Shaping a minibinder against 8-oxo-dGTP diphosphatase

The target, 8-oxo-dGTP diphosphatase: MENKAALIILYDREKKFLLQHRTKDAAVLPDYWAFFGGGMKKGETPEDAVRRETYEELNYRLQAPQFFTEQDFNTDAIEGHMYVYIEAFDGSKSALKLQEGQGWGWYKASEIDKLKMIDYDRQLIRSIDRYLVEKTDANYGKRFNPDC

The starting binder, 72 residues long: MKLVKMKIDLDDEDPSVTLVYEGKAKIIAIVFADGKTELNFKGSEYDAAFIYDFIKSEIREARRELRERLRR

Computed backbone of the complex, before any changes:
């Protein structure tokens, strides 16, 4: 079975990103901040998996998930593939319901240096933030410059 | 990696489910009813993050099954 997973990163209107917080006594990366998501089941598309995982982890039904990037991983311990989706979140943050024993928080890209995160996750947030900033600037400029 | 063994232990003060995976490395996850999970394998912190992402749905399912059996 091929190892595949799909991650979901929600962001609000202030470009704060929803992150999952592992407890200090967690066996895997205690006290670290990470993303919601998880492994794909047989027969699922990556979008199927992110919709299922987001509902299971947050009791939230994705409305318009956007594929952002994907990457192969081949280490000494594991070989697999990761899909990354993003979605603008305009709902009530307090209505999100996390699984037992987990926390969450919303952070801007400028605020993540103080958080315990693996380098891949930090770089991913910065890439998404850059994309969102450039998309906003491009839309503003392109609205008034039709020849681009 | 492939799940090759699942063992449920109901008779101790720390009831658990053990999941054993084989692939490039042998991976053992021990899932407790109180929400704790132990992950045992040889590899880096980076490896642990990806391994967890790939198996956490199965960990949640194993915990749910464990808790249902404890209520019987």
């Amino acid at each position: 079975m091929e190892n595949k997973a799909a991650l979901i990163i929600l962001y609000d209107r202030e470009k704060k990103f929803l992150l999952q917080h592992r407890t200090k006594d967690a066996a895997v990366l205690p006290d670290y901040w990470a993303f919601f998501g998880g492994g794909m089941k047989k027969g699922e598309t990556p979008e199927d998996a992110v919709r299922r995982e987001t509902y299971e982890e947050l009791n939230y039904r994705l409305q318009a998930p956007q594929f952002f990037t994907e990457q192969d991983f081949n280490t000494d311990a594991i070989e697999g593939h990761m899909y990354v989706y993003i979605e603008a979140f305009d709902g009530s943050k307090s209505a999100l319901k996390l699984q037992e024993g987990q926390g969450w928080g919303w952070y801007k890209a400028s605020e993540i240096d103080k958080l315990k995160m693996i380098d891949y996750d930090r770089q991913l947030i910065r890439s998404i933030d850059r994309y969102l900033v450039e998309k906003t600037d491009a839309n503003y400029g392109k609205r008034f410059n039709p020849d681009c | 990696m492939k799940l090759v063994k699942m063992k449920i232990d109901l008779d101790d003060e720390d009831p658990s489910v053990t999941l054993v995976y084989e692939g490039k490395a042998k991976i053992i996850a021990i899932v407790f009813a109180d929400g704790k999970t132990e992950l045992n394998f040889k590899g880096s912190e980076y490896d642990a993050a990806f391994i967890y992402d790939f198996i956490k749905s199965e960990i949640r399912e194993a915990r749910r099954e464990l808790r249902e059996r404890l209520r019987r």

The binder lays its helix across a varied site. The target offers a largely nonpolar stretch around F73, I78 and M82, a glycine-rich loop at G37 to G39, and an acidic patch at E53, E56 and E57. All structures and changes in binding described here are computed, not measured. Each step mutates the working design, meaning the best binder so far.

Q: How does E38Q compare with the working design in affinity?

A: The two are predicted to match closely. Binder position 38, on a strand, only grazes target A27 with either side chain, so its charge seems to matter little. The mutation is not kept.

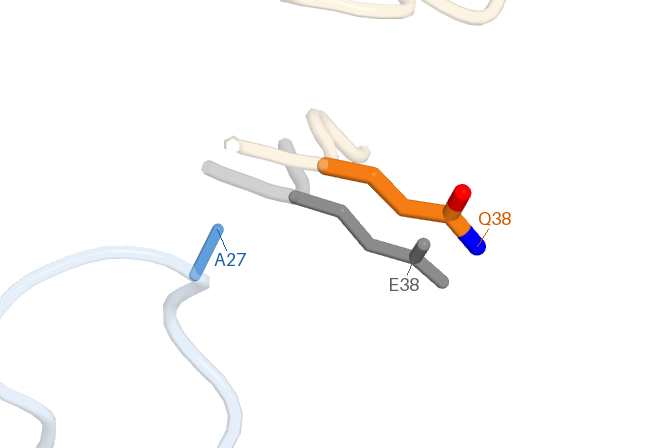
E38Q near target A27, with the old side chain in gray, the new one in orange and target residues in blue. Here and below, any dashes link polar atoms that lie close in one sampled model; a bond that most other predictions lack is treated as absent in the text.

Q: Does F50L compromise binding?

A: No, the prediction is an improvement. In the binder's helix, F50 rests on target F73, M82 and Y120, whereas leucine sits against F73 and I78. Binder F54 now reaches target M82, suggesting that the smaller side chain lets its neighbor settle in. F50L joins the working design.

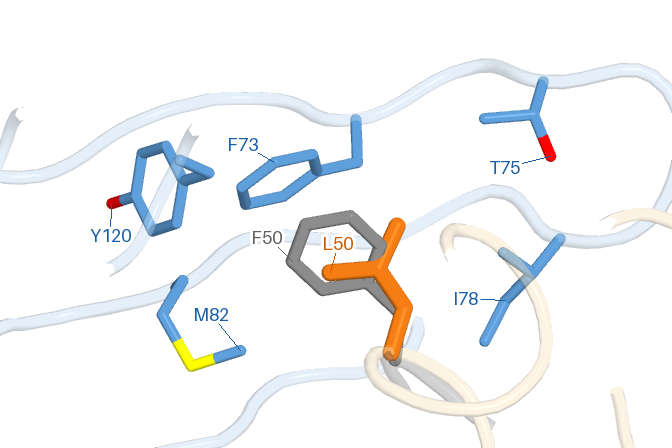
F50L among target F73, T75, I78, M82 and Y120.

Q: Might F41G/L50R/D53N be expected to bind more poorly?

A: Yes, poorer binding is expected. Glycine in the binder's loop all but loses the contact of F41 with target A77. R50 forms a salt bridge with target D121 but leaves I78, while N53 keeps the backbone hydrogen bond to target G39. Lost packing may outweigh the new bridge, though no single mutation can be blamed.

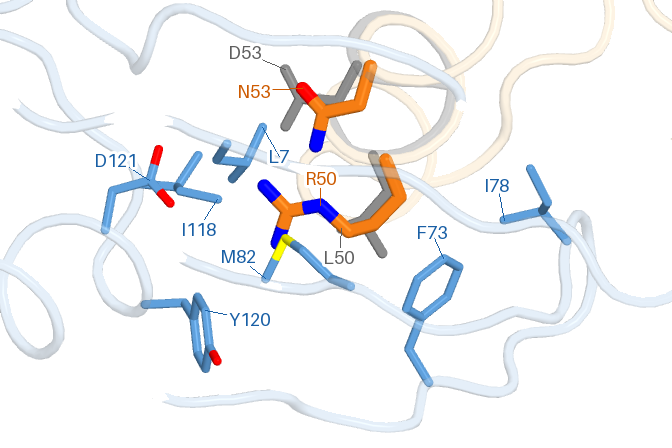
L50R/D53N with target F73, I78, M82 and D121.

Q: Briefly, what does F54H do to binding?

A: It impairs it, by prediction. From the helix, F54 covers target N3 to A5, I78 and G80 to M82. Histidine hydrogen-bonds to the backbone of target N3 and touches F73, but loses I78 and G80 to M82. A polar ring probably suits this greasy spot poorly.

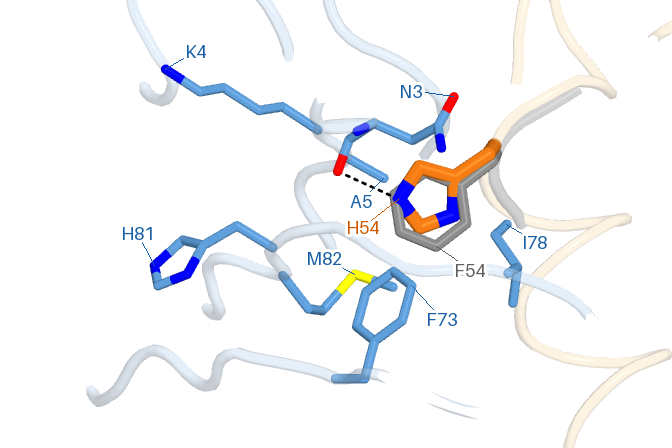
F54H beside target N3, K4, A5, F73, I78 and M82.

Q: Does K24E/Y46W/L50R leave affinity intact?

A: No, predicted affinity drops sharply. Binder loop residue K24 hydrogen-bonds to target N74 and the T75 backbone; glutamate loses both bonds and brings a negative charge close to target E79. In the helix, W46 loses target I118 and R50 loses I78. Any of these could contribute.

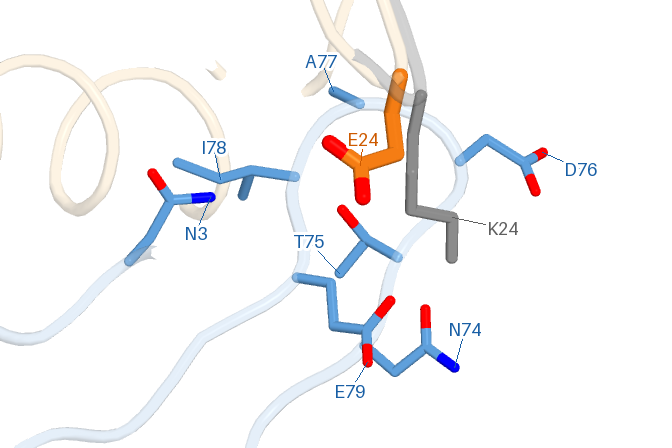
K24E beside target N74, T75, A77, I78 and E79.

Q: How does R60L measure up against the working design?

A: It falls far short in the prediction. R60 extends from the binder's helix to form salt bridges with target E53, E56 and E57. Leucine merely brushes target Q99, and the acidic patch loses a charged partner, which likely explains the drop.

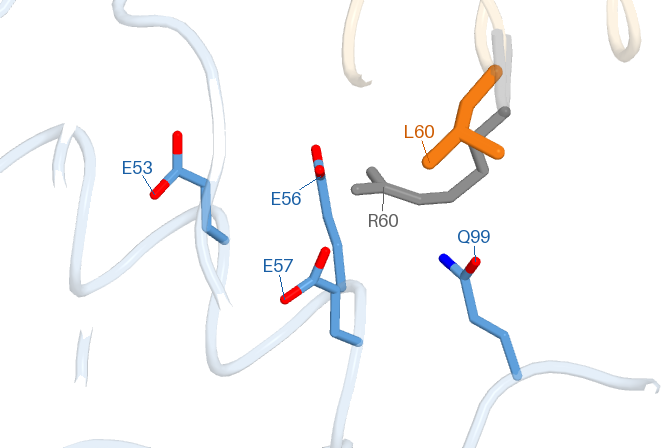
R60L with target E53, E56, E57 and Q99.

Q: Does F54V weaken binding?

A: No, it is modelled as about equal, and F54 stays. Valine keeps only target N3 and I78 from the phenylalanine's broad footprint. Since histidine fares worse, nonpolar character may matter more here than size.

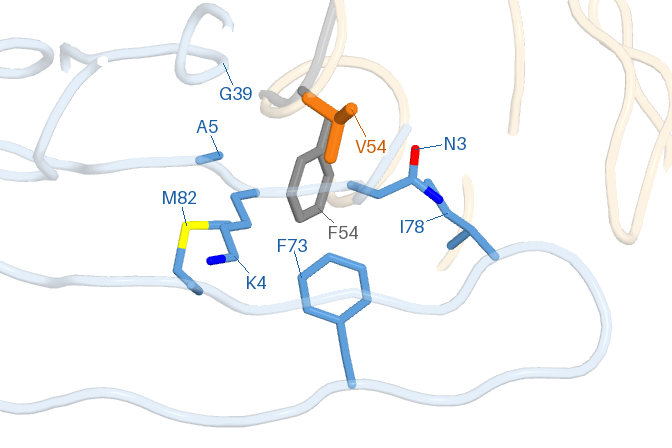
F54V among target N3, K4, A5, I78 and M82.

Q: Should we expect L50A to bind less well?

A: Yes, weaker binding is expected. Alanine still touches target F73 but no longer reaches I78, and binder Y46 and A49 lose target I118. The methyl group is probably too small to fill the space.

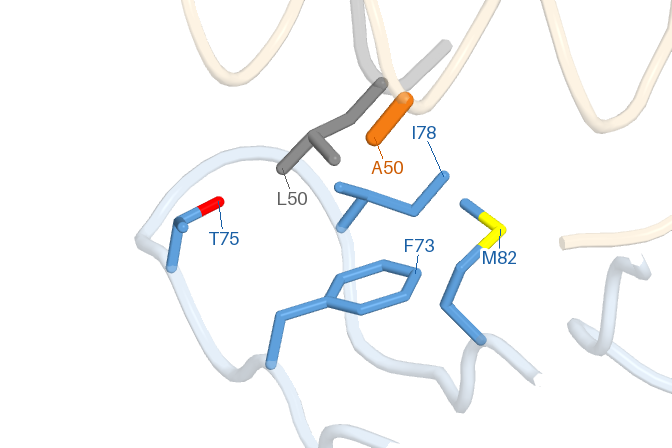
L50A with target F73, T75, I78 and M82.

Q: In short, how does Y52A affect binding?

A: Computed binding suffers. Y52, in the binder's helix, packs against target R22 and hydrogen-bonds to it. Alanine scarcely reaches R22 or V28, so this side of the helix presumably loses useful support.

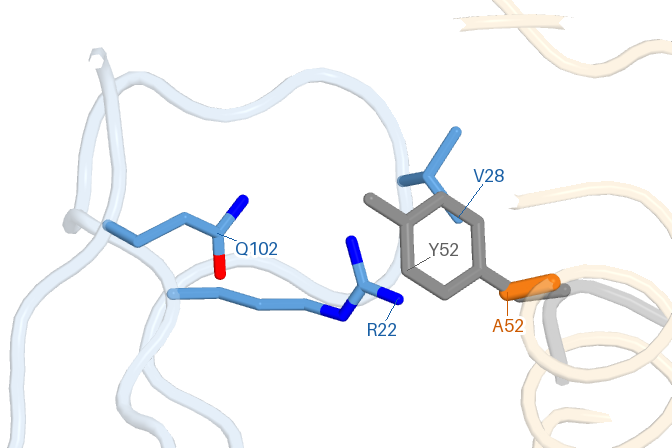
Y52A near target R22, V28 and Q102.

Q: Is affinity preserved with K24R/Y46R/R60K?

A: No, a large drop is predicted. R24 keeps the lysine's hydrogen bonds and adds a salt bridge to target E79. R46, however, gives up the tyrosine's packing on target F73 and T75, and K60 loses the arginine's salt bridges despite its positive charge. The loss at 60 echoes R60L, but this step cannot separate the causes.

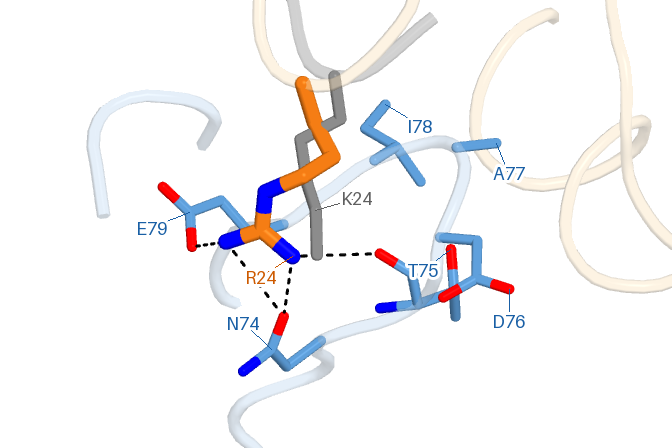
K24R beside target N74, T75, D76, A77 and E79.

Q: Where does L50Q stand relative to the working design?

A: It is predicted to fall short. Glutamine retains target F73, loses I78 and puts a polar amide in nonpolar surroundings. Of the residues tried at binder position 50, only leucine packs against I78, which may be its advantage.

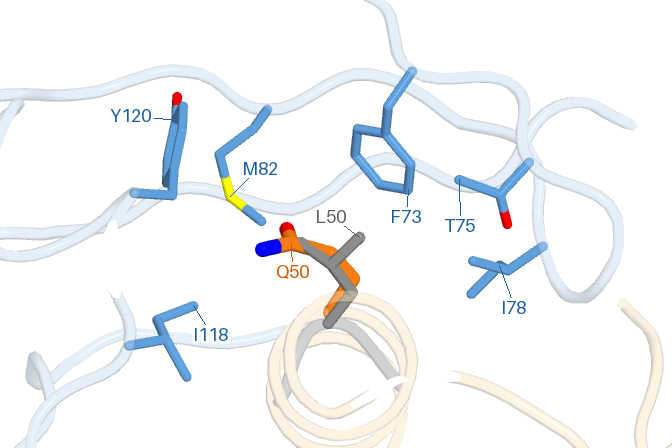
L50Q among target F73, I78, M82, I118 and Y120.

Q: Does I51E hurt binding?

A: Yes, according to the prediction. Helix residue I51 leans on target I78. Glutamate keeps that contact, adds A77 and hydrogen-bonds to target T75, but binder D47 loses its own bond to T75. The exchange may gain little while partly burying a charge.

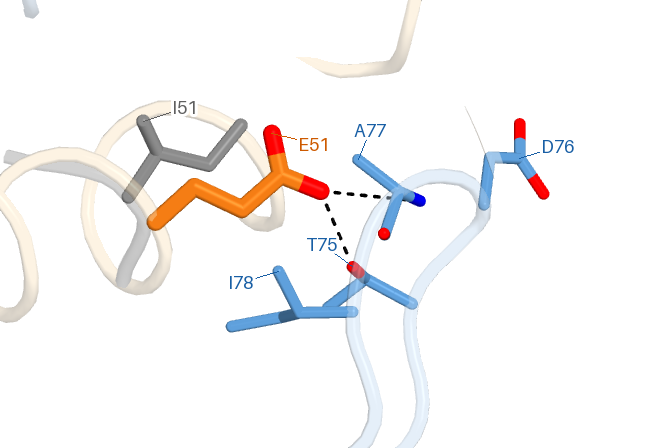
I51E next to target T75, D76, A77 and I78.

Q: Might E38Q, now on the design carrying F50L, bind more poorly?

A: No, binding should again be similar. Glutamate skims target A27 and V28, and glutamine only A27. The position remains at the fringe of the interface, and E38 stays.

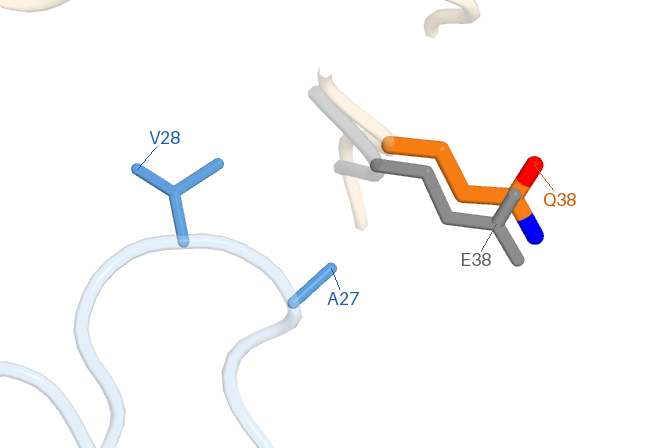
E38Q near target A27 and V28.

Q: Briefly, what about D53A?

A: No real effect is predicted, and it is not kept. Binder D53, in the helix, bonds to target G39 through its backbone alone. Alanine lacks that bond and only lightly touches target A5, G38, G39 and M82. The aspartate apparently contributes little.

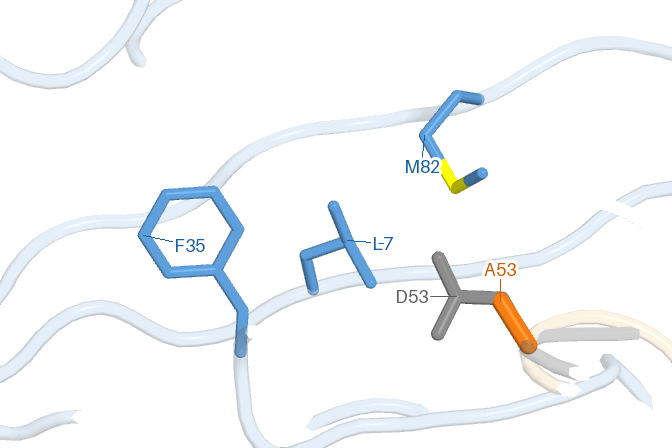
D53A facing target L7, F35 and M82.

Q: Does D53Y leave affinity unchanged?

A: No, predicted affinity increases. Tyrosine keeps the backbone bond to target G39 and packs against L7, A34, F35, M82 and D121. It also hydrogen-bonds to D121 and the F35 backbone. A large ring with a polar tip seems to fill a pocket that aspartate and alanine leave empty. D53Y enters the working design.

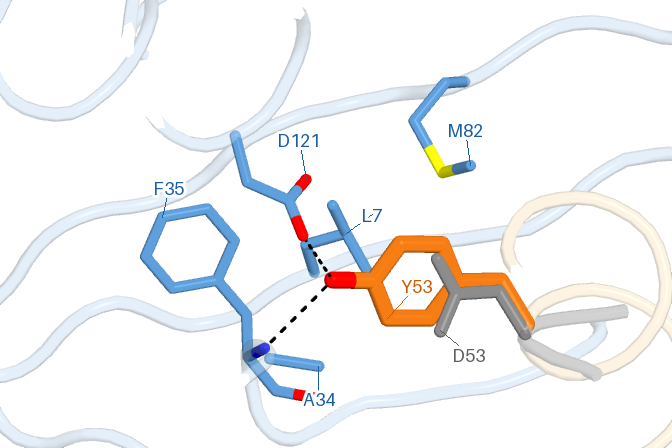
D53Y among target L7, A34, F35, M82 and D121.

Q: How does A25V/Y52L/S57P compare with the working design?

A: It is predicted to outperform it, and all three mutations are kept. V25, in a binder loop, stays on target A77. In the helix, L52 trades the tyrosine's hold on target R22 for packing on V28, and P57 replaces the serine's hydrogen bond to target R52 with packing on G38 and G39. Closer nonpolar fit may help, but the credit cannot be divided.

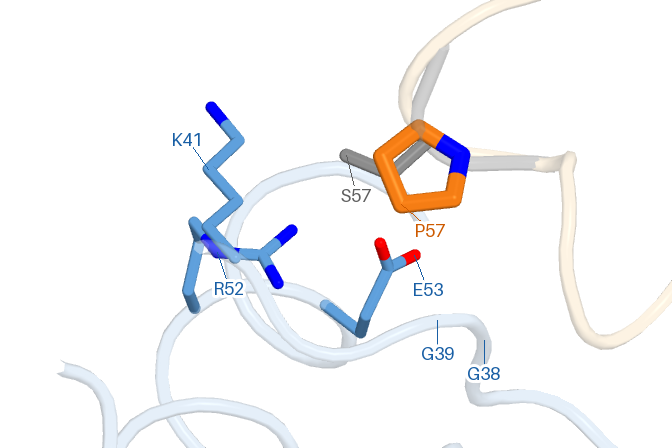
S57P beside target G38, G39, K41, R52 and E53.

The best design overall carries A25V/F50L/Y52L/D53Y/S57P. It is predicted to bind far better than the starting binder, and its interface is modelled with confidence.

Its sequence: MKLVKMKIDLDDEDPSVTLVYEGKVKIIAIVFADGKTELNFKGSEYDAALILYFIKPEIREARRELRERLRR

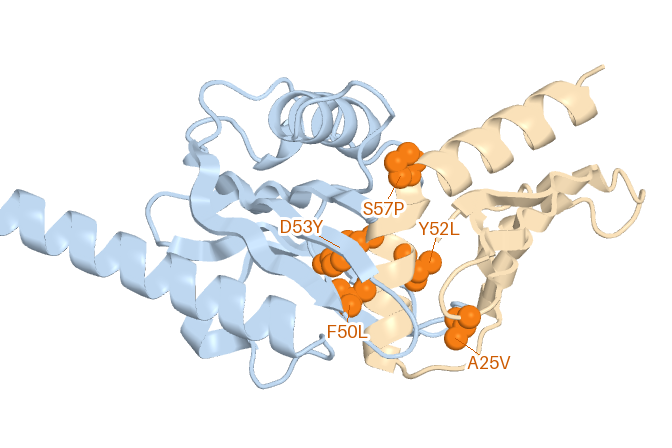
The final complex, with the target in pale blue, the binder in pale orange and the side chains that differ from the start as orange spheres.

For this target, the predictions favor a nonpolar helix face with a few well-placed polar anchors. At binder position 50 they favor leucine, against target F73 and I78, over phenylalanine, alanine or glutamine. Isoleucine at 51 and phenylalanine or valine at 54 also cover target I78. Tyrosine at 53 reaches the pocket lined by target L7, F35 and D121, and arginine at 60 pairs with the acidic patch.

Support from combined mutations is less certain. It points to a basic residue at binder position 24, bonding to target N74 and T75, and to keeping tyrosine at 46. Position 52 seems to need more bulk than alanine, with tyrosine and leucine both accommodated, and proline at 57 fits against the target's glycine loop. Position 38 takes glutamate or glutamine equally.

The predictions argue against polar or charged side chains at 50, 51 and 54, against shrinking 50 or 52 to alanine, and against giving up the salt bridges of binder R60. A new hydrogen bond or salt bridge is not enough in itself, particularly when it comes at the cost of nonpolar packing.